# A nanobody against the mixed surface of a ferredoxin

A binder that covers charged groups and exposed backbone must replace the water it strips from them, while still fitting closely against any nonpolar side chains nearby. This site on a ferredoxin from an unclassified Catellatospora poses both problems: it spans an acidic helix, a short loop, a strand bearing an arginine and a partly hydrophobic tail. Every structure and binding effect described here is predicted by computation, not measured.

The target sequence: MSQWRIGVDHDACAGSGTCTSIASQRFRLNAQSLSTPIEELIEPDDDVLEAAENCPAAAITVRNAETGAMIS

The starting nanobody (VHH): QVQLVQSGGGLVQAGGSLRLSCAASVRDFSNINLGWYRQAPGKQRELVADILRSGNPYYADSGKGRFTISRDNAKNTVYLQMNRLKPEDTAVYYCHALRRLRGAIDAWGQGTQVTVSS

A model of the two together, with the target as the first chain:
């Protein structure tokens, strides 16, 4: 089964809270109020795709964990 | 449907440079994620680089430090600058346009041969 690897570019992240609102089981804000994945490796989850698509800074990445290919 | 038209490949000696281009026929190019993949004979297609709608680039290890992805939203075009080419870079290169939600796009260019002679 292919897992997904979630990343957040903290240089781009504005701390808007959008991803924690959309995918609260997958993202949290760290001590610097930056979005951070709760777990980097996950089973496929459509809420993560929605969070990545709606991120105002486009800071969220979702990749196939084995190949690195972009999922979102 | 989105169409991606590639150009810029060819034959080059090791150590040389090429720039690949991919022009997209879409209205909303600035909101699309773009990437370059390659496929060598007998191998699976692999990621080379991608660039988010924000302009943030990502590089696979194979070309990191040698390749630069960029986008020109005014021209609906994504580029891959490949420097210090090695024979191992020989492959067909494909551009890719992706948006998963809200009018999904998952389109590929026709492919461009890059051949690096030793």
């Amino acid at each position: 089964m292919s897992q997904w690897r979630i990343g957040v570019d903290h240089d781009a992240c504005a701390g808007s809270g959008t991803c924690t609102s959309i995918a609260s089981q997958r993202f949290r804000l760290n001590a610097q109020s930056l979005s951070t994945p709760i777990e980097e490796l996950i089973e496929p989850d459509d809420d993560v795709l929605e969070a990545a698509e709606n991120c105002p800074a486009a800071a969220i990445t979702v990749r196939n964990a084995e190949t690195g290919a972009m999922i979102s | 449907q989105v169409q991606l038209v590639q150009s810029g490949g060819g034959l080059v000696q090791a150590g040389g440079s090429l720039r690949l281009s991919c022009a997209a026929s879409v209205r909303d190019f600035s909101n699309i994620n773009l990437g370059w993949y390659r496929q060598a004979p007998g191998k699976q297609r692999e990621l080379v680089a991608d660039i988010l709608r924000s302009g943030n680039p990502y590089y696979a290890d194979s070309g990191k430090g040698r390749f630069t992805i960029s986008r020109d939203n005014a021209k609906n075009t994504v580029y891959l600058q490949m420097n210090r080419l090695k024979p191992e870079d020989t492959a067909v290169y494909y551009c890719h346009a992706l948006r998963r939600l809200r009018g999904a796009i998952d389109a590929w260019g026709q492919g461009t041969q890059v051949t690096v002679s030793s």

Numbering runs sequentially along each chain and follows no antibody scheme. Each round edits the parent, the best binder so far.

## CDR3 between helix and tail

Round 1 makes the edit R100W in CDR3, where the binder's Arg100 hydrogen-bonds to the backbone of target Ile71. The variant is superior by the score and becomes the parent. Trp100 keeps that bond, packs against target Leu49, Glu53 and Ile71, and bonds to Glu53 through its own backbone. The broad indole probably helps by bridging helix and tail. Elsewhere, binder Asp50 gains a hydrogen bond to the backbone of target Met70.

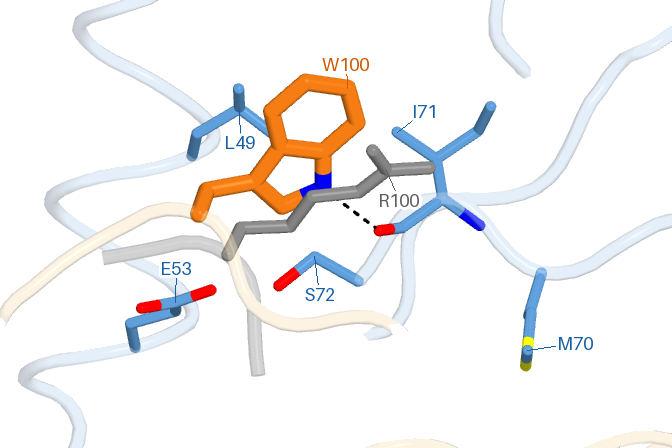
R100W, with the old side chain gray, the new one orange and target Leu49, Glu53, Met70, Ile71 and Ser72 blue. These views use one predicted model apiece and draw its polar contacts as dashes; the description keeps to bonds found in a majority of the models.

## CDR2 along the loop and strand

In the new parent, Asn56 of CDR2 hydrogen-bonds to target Arg63 through both backbone and side chain. Round 2 tries N56R, which proves inferior by the score. Arg56 forms a salt bridge with target Asp9, but the bonds to Arg63 disappear, as does the bond from binder Asp50 to target Met70. The new ion pair apparently does not repay these losses.

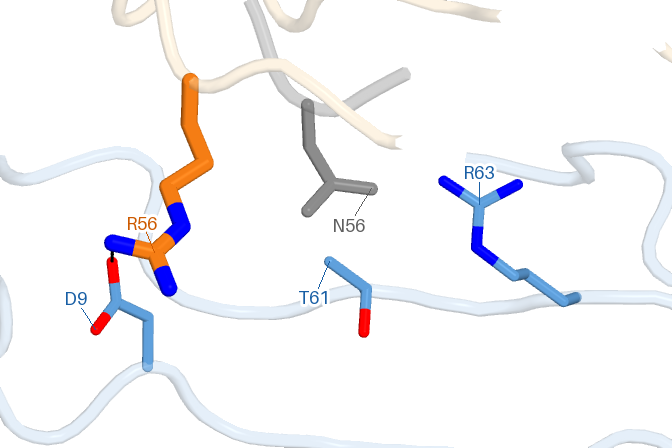
N56R beside target Asp9, Thr61 and Arg63.

Round 3, S54A, removes the hydroxyl from a binder serine that rests against target Ala58. By the score the two designs are about level, and the parent stays. Ala54 only grazes Ala58, and binder Asn56 loses a hydrogen bond to target Arg63, so the hydroxyl seems to contribute little overall.

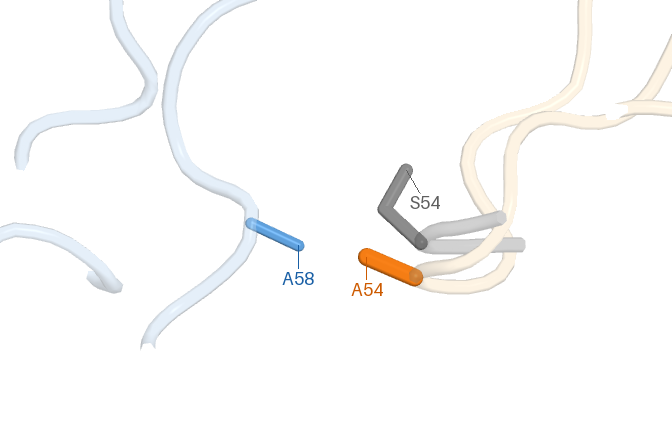
S54A next to target Ala58.

Round 4 combines D50M, L52N and R53W. Binder Asp50 forms a salt bridge with target Arg63 and contacts Met70; binder Leu52 lies against target Thr61, Arg63, Met70 and Ser72; and binder Arg53 bonds to the backbone of target Ala52, Glu53 and Cys55. The result is far inferior by the score, and no reliable pose emerges. Losing the charge pair, the nonpolar packing or the hydrogen-bond donors could each be responsible.

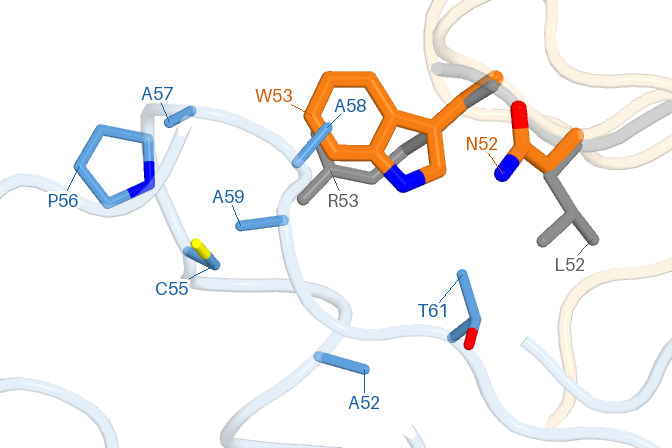
R53W and L52N laid onto the parent's pose, near target Ala52, Cys55, Ala58 and Thr61.

Round 5 brings together L34Q in CDR1 and I51L and S54P in CDR2. Of the binder's original residues, Leu34 skims target Met70, Ile51 has no lasting contact, and Ser54 meets target Ala58. This variant is far inferior by the score and cannot be placed with confidence. Proline may distort the loop, or the other edits may disturb the nanobody's core.

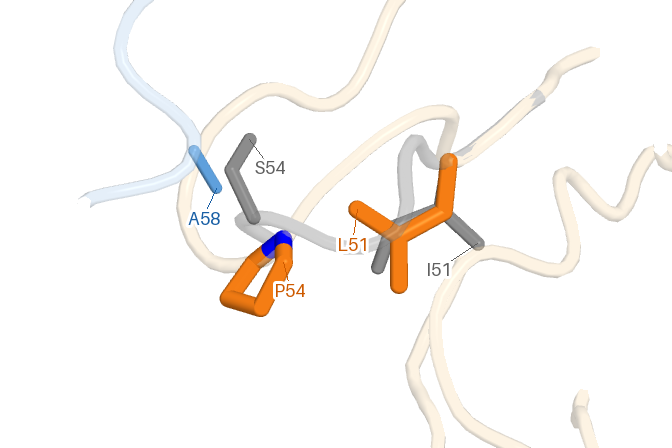
S54P and I51L superimposed on the parent's pose, with target Ala58.

## The helix face and the flanking CDR2 contacts

Round 6 pairs N31L with L101F. Binder Asn31, in CDR1, makes no steady contact, while Leu101, in CDR3, packs against target Glu50 and Glu53. The pair is superior by the score, and both edits pass into the parent. Phe101 retains the leucine's contacts, including a backbone hydrogen bond to Glu53, and also reaches target Leu49, although binder Arg102 loses its bond to target Asn54. Since Leu31 still finds no partner, the ring is the likelier contributor, but neither edit is tested alone.

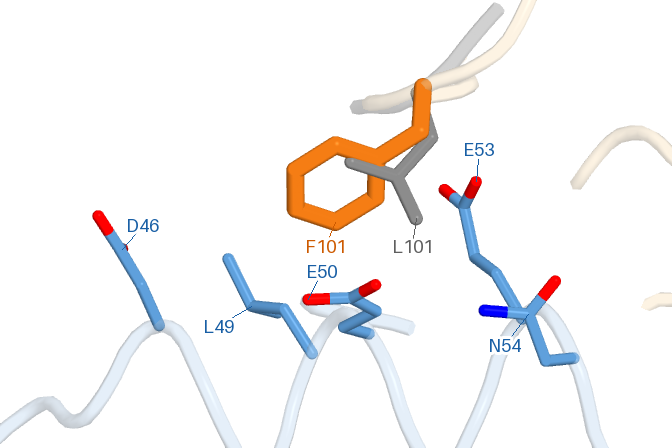
L101F among target Asp46, Leu49, Glu50, Glu53 and Asn54.

Round 7 applies N56R to this parent, again replacing the asparagine that bonds to target Arg63. By the score it is far inferior. The model yields no dependable pose, so the loss of those bonds is only a possible cause.

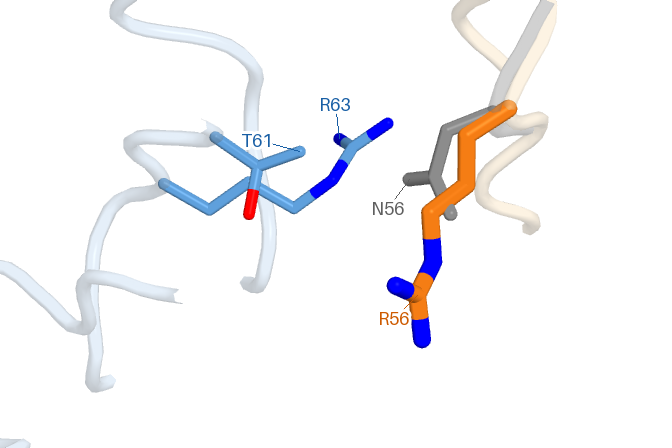
N56R laid onto the parent's pose, beside target Thr61 and Arg63.

Round 8 makes D50Y, H96M and F101L. Binder Asp50 pairs with target Arg63, His96 of CDR3 touches target Met70, and binder Phe101 covers the helix. The combination is far inferior by the score, and its placement is uncertain. Leucine at 101 was compatible with earlier parents, which directs suspicion toward the other edits, perhaps a bulky tyrosine displacing the salt bridge.

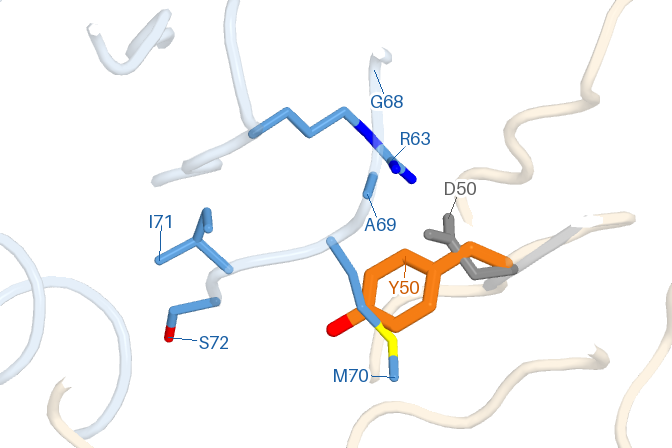
D50Y overlaid on the parent's pose, with target Arg63 and Gly68 through Ser72.

In round 9, S54N and N56R replace the binder residues that meet target Ala58 and Arg63, respectively. The score rates this design far inferior. Binder Asn54 bonds to the backbone of target Ala57, and Arg56 pairs with target Asp9. However, position 56 releases Arg63, and the tail contacts rearrange: binder Tyr37 gains some, while binder Asn33, Leu47 and Asp50 lose others. The new bonds may come at the expense of the neighboring fit.

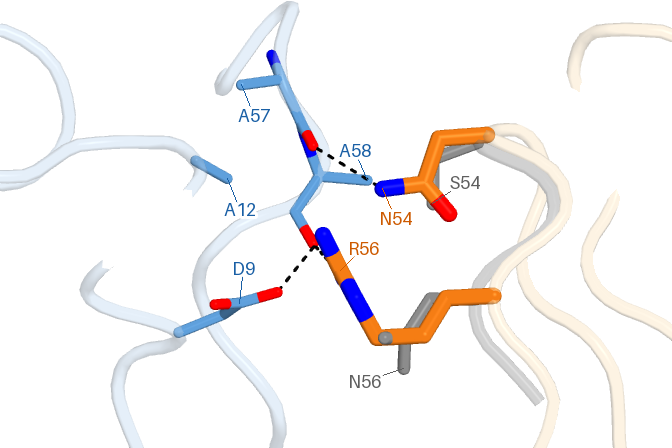
N56R and S54N, with the parent laid onto the new pose, near target Asp9, Ala12, Ala57 and Ala58.

Round 10 joins R53W to F101Y, altering the binder arginine that bonds to target backbone and the ring that lies on target Leu49, Glu50 and Glu53. The outcome is far inferior by the score, with no trustworthy pose. Tryptophan cannot reproduce arginine's fan of hydrogen-bond donors, but the tyrosine could equally be responsible.

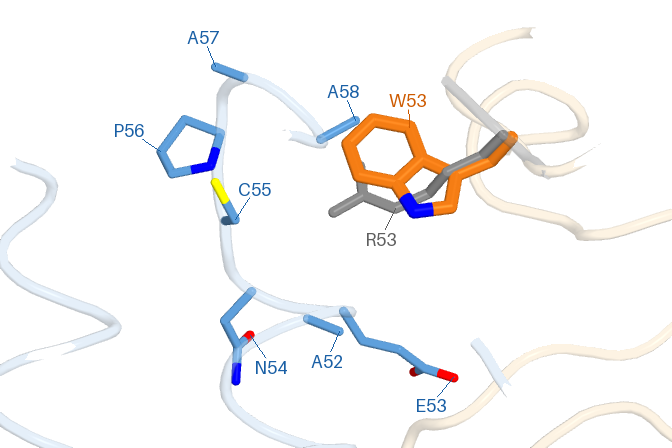
R53W laid onto the parent's pose, with target Ala52 through Ala58.

Round 11 introduces L52F, N56D and F101V. In the parent, Leu52 spans the target's strand and tail, Asn56 bonds to target Arg63, and Phe101 sits on the helix. The variant is far inferior by the score, and its contacts cannot be assigned. Crowding at 52, an acid near target Asp9 and reduced reach at 101 are all plausible causes.

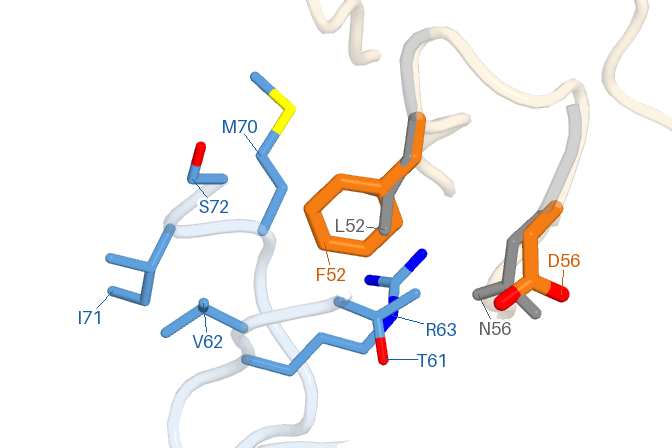
L52F and N56D superimposed on the parent's pose, near target Thr61, Arg63, Met70 and Ser72.

## The rim and center of the interface

Round 12 makes the charge-preserving edit R99K at a CDR3 residue that only brushes target Glu53. It is far inferior by the score. Lys99 has no persistent contact with the target, and so small a change in contacts does not explain so large a drop.

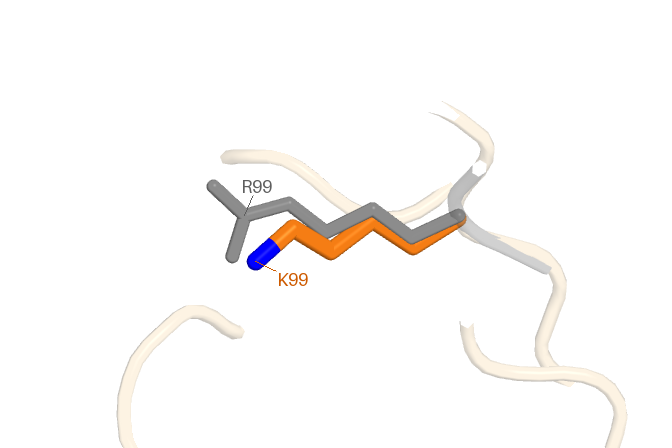
R99K, with the parent laid onto the new pose and no target residue close enough to draw.

Round 13, D50N with N56I, alters two binder residues that hold target Arg63, one by a salt bridge and the other by hydrogen bonds. By the score the pair is far inferior, and the model settles on no clear pose. Asparagine lacks the charge and isoleucine the polar side chain, so Arg63 may be left poorly compensated.

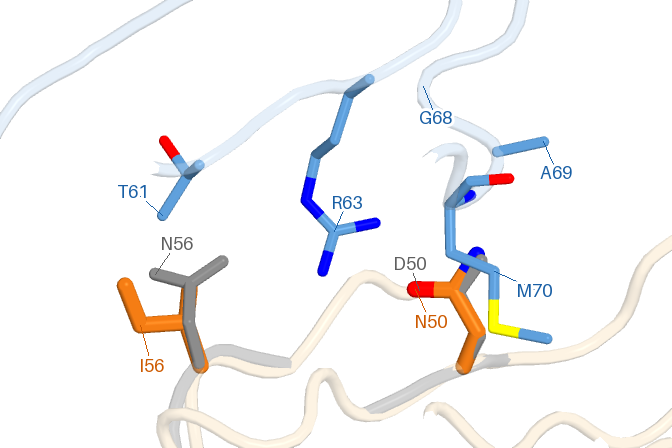
D50N and N56I laid onto the parent's pose, with target Thr61, Arg63 and Gly68 through Met70.

Round 14 uses L52A to shorten the binder leucine that contacts target Thr61, Arg63, Met70 and Ser72. The edit is inferior by the score. The alanine scarcely reaches Met70, and binder Asn33, Leu47 and Asp50 lose tail contacts, though binder Tyr37 and Leu98 gain some. The missing atoms probably leave a gap in the packing.

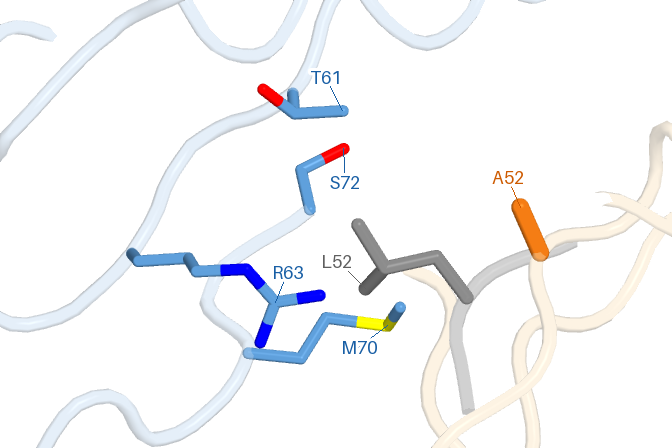
L52A facing target Thr61, Arg63, Met70 and Ser72.

Round 15 tests F101Y alone, adding a hydroxyl to the ring that covers target Leu49, Glu50 and Glu53. The score marks it far inferior, and no convincing pose is found. The hydroxyl may lack room or be costly to remove from water. Because this edit suffices for a large drop, round 10 says little about R53W itself.

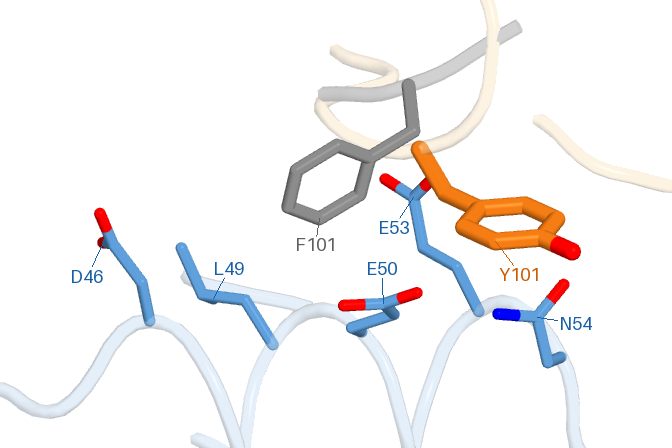
F101Y overlaid on the parent's pose, among target Asp46, Leu49, Glu50, Glu53 and Asn54.

Round 16 couples P57Y with R102F. Binder Pro57 and Arg102 make only glancing contact with target Arg63 and Asn54, respectively. The variant is inferior by the score. Phe102 now packs against target Asn54, while Tyr57 remains marginal, and binder Asn56 gains contact with target Thr61 but loses its backbone bond to Arg63. Removing the proline may loosen CDR2, although the two edits cannot be separated.

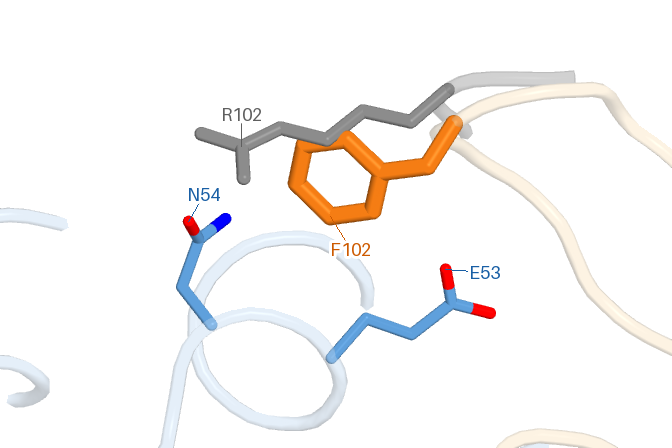
R102F beside target Glu53 and Asn54.

Round 17 combines L52A, S54N and N56R. The parent, still that of round 6, has Leu52 across the strand and tail, Ser54 on target Ala58, and Asn56 bonded to target Arg63. The combination is superior by the score, and all three edits are kept. Binder Ala52 hardly meets target Met70. As in round 9, binder Asn54 bonds to the backbone of target Ala57 and Arg56 forms a salt bridge with target Asp9, but now both also bond to the backbone of target Ala58. A smaller residue at 52 plausibly lets CDR2 settle where the longer polar side chains can make these bonds. That would explain why the changes of rounds 9 and 14, each unfavorable in this same parent, are favorable together.

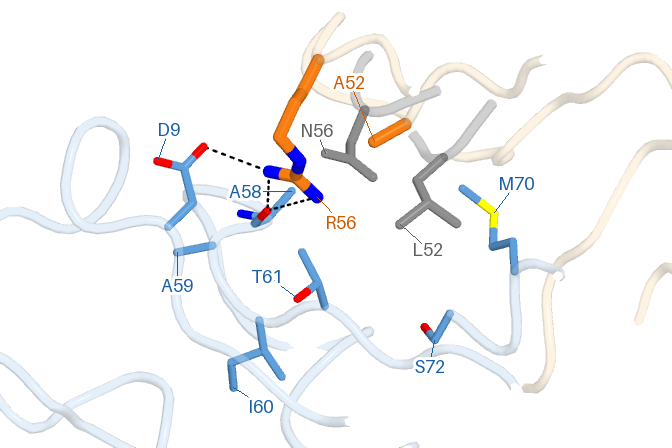
N56R and L52A with target Asp9, Ala58, Thr61, Met70 and Ser72.

## The assembled interface

The best design is that of round 17, carrying N31L, L52A, S54N, N56R, R100W and L101F. It is far superior to the starting nanobody by the score, and its interface is predicted with moderate confidence.

Its sequence: QVQLVQSGGGLVQAGGSLRLSCAASVRDFSLINLGWYRQAPGKQRELVADIARNGRPYYADSGKGRFTISRDNAKNTVYLQMNRLKPEDTAVYYCHALRWFRGAIDAWGQGTQVTVSS

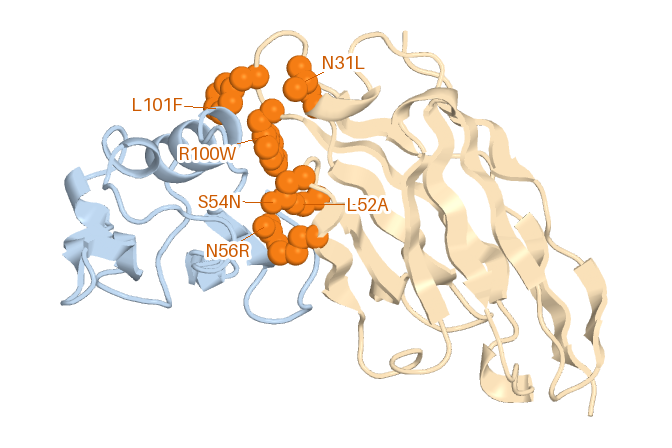
The whole final complex, with the target pale blue, the binder pale orange and the side chains that differ from the start as orange spheres.

On the target's helix, the predictions favor aromatic side chains from CDR3: tryptophan at 100 to span target Leu49, Glu53 and Ile71, and phenylalanine at 101 beside it. Binder Asn33, Tyr37 and Leu98 cover the tail, while binder Asp50 and Tyr58 meet target Arg63 with a negative charge and a ring. Binder Arg53 donates hydrogen bonds to the backbone at the end of the helix. Both Asp50 and Arg53 appear worth keeping, although they were changed only alongside other residues.

In CDR2, the predictions favor a matched set: a small alanine at 52, asparagine at 54 for the target's loop backbone, and arginine at 56 for target Asp9. They disfavor that alanine or that arginine alone, and the polar pair while Leu52 remains. They also weigh against tyrosine at 101 and lysine at 99, however conservative those edits look, and against combinations that remove the acid facing target Arg63.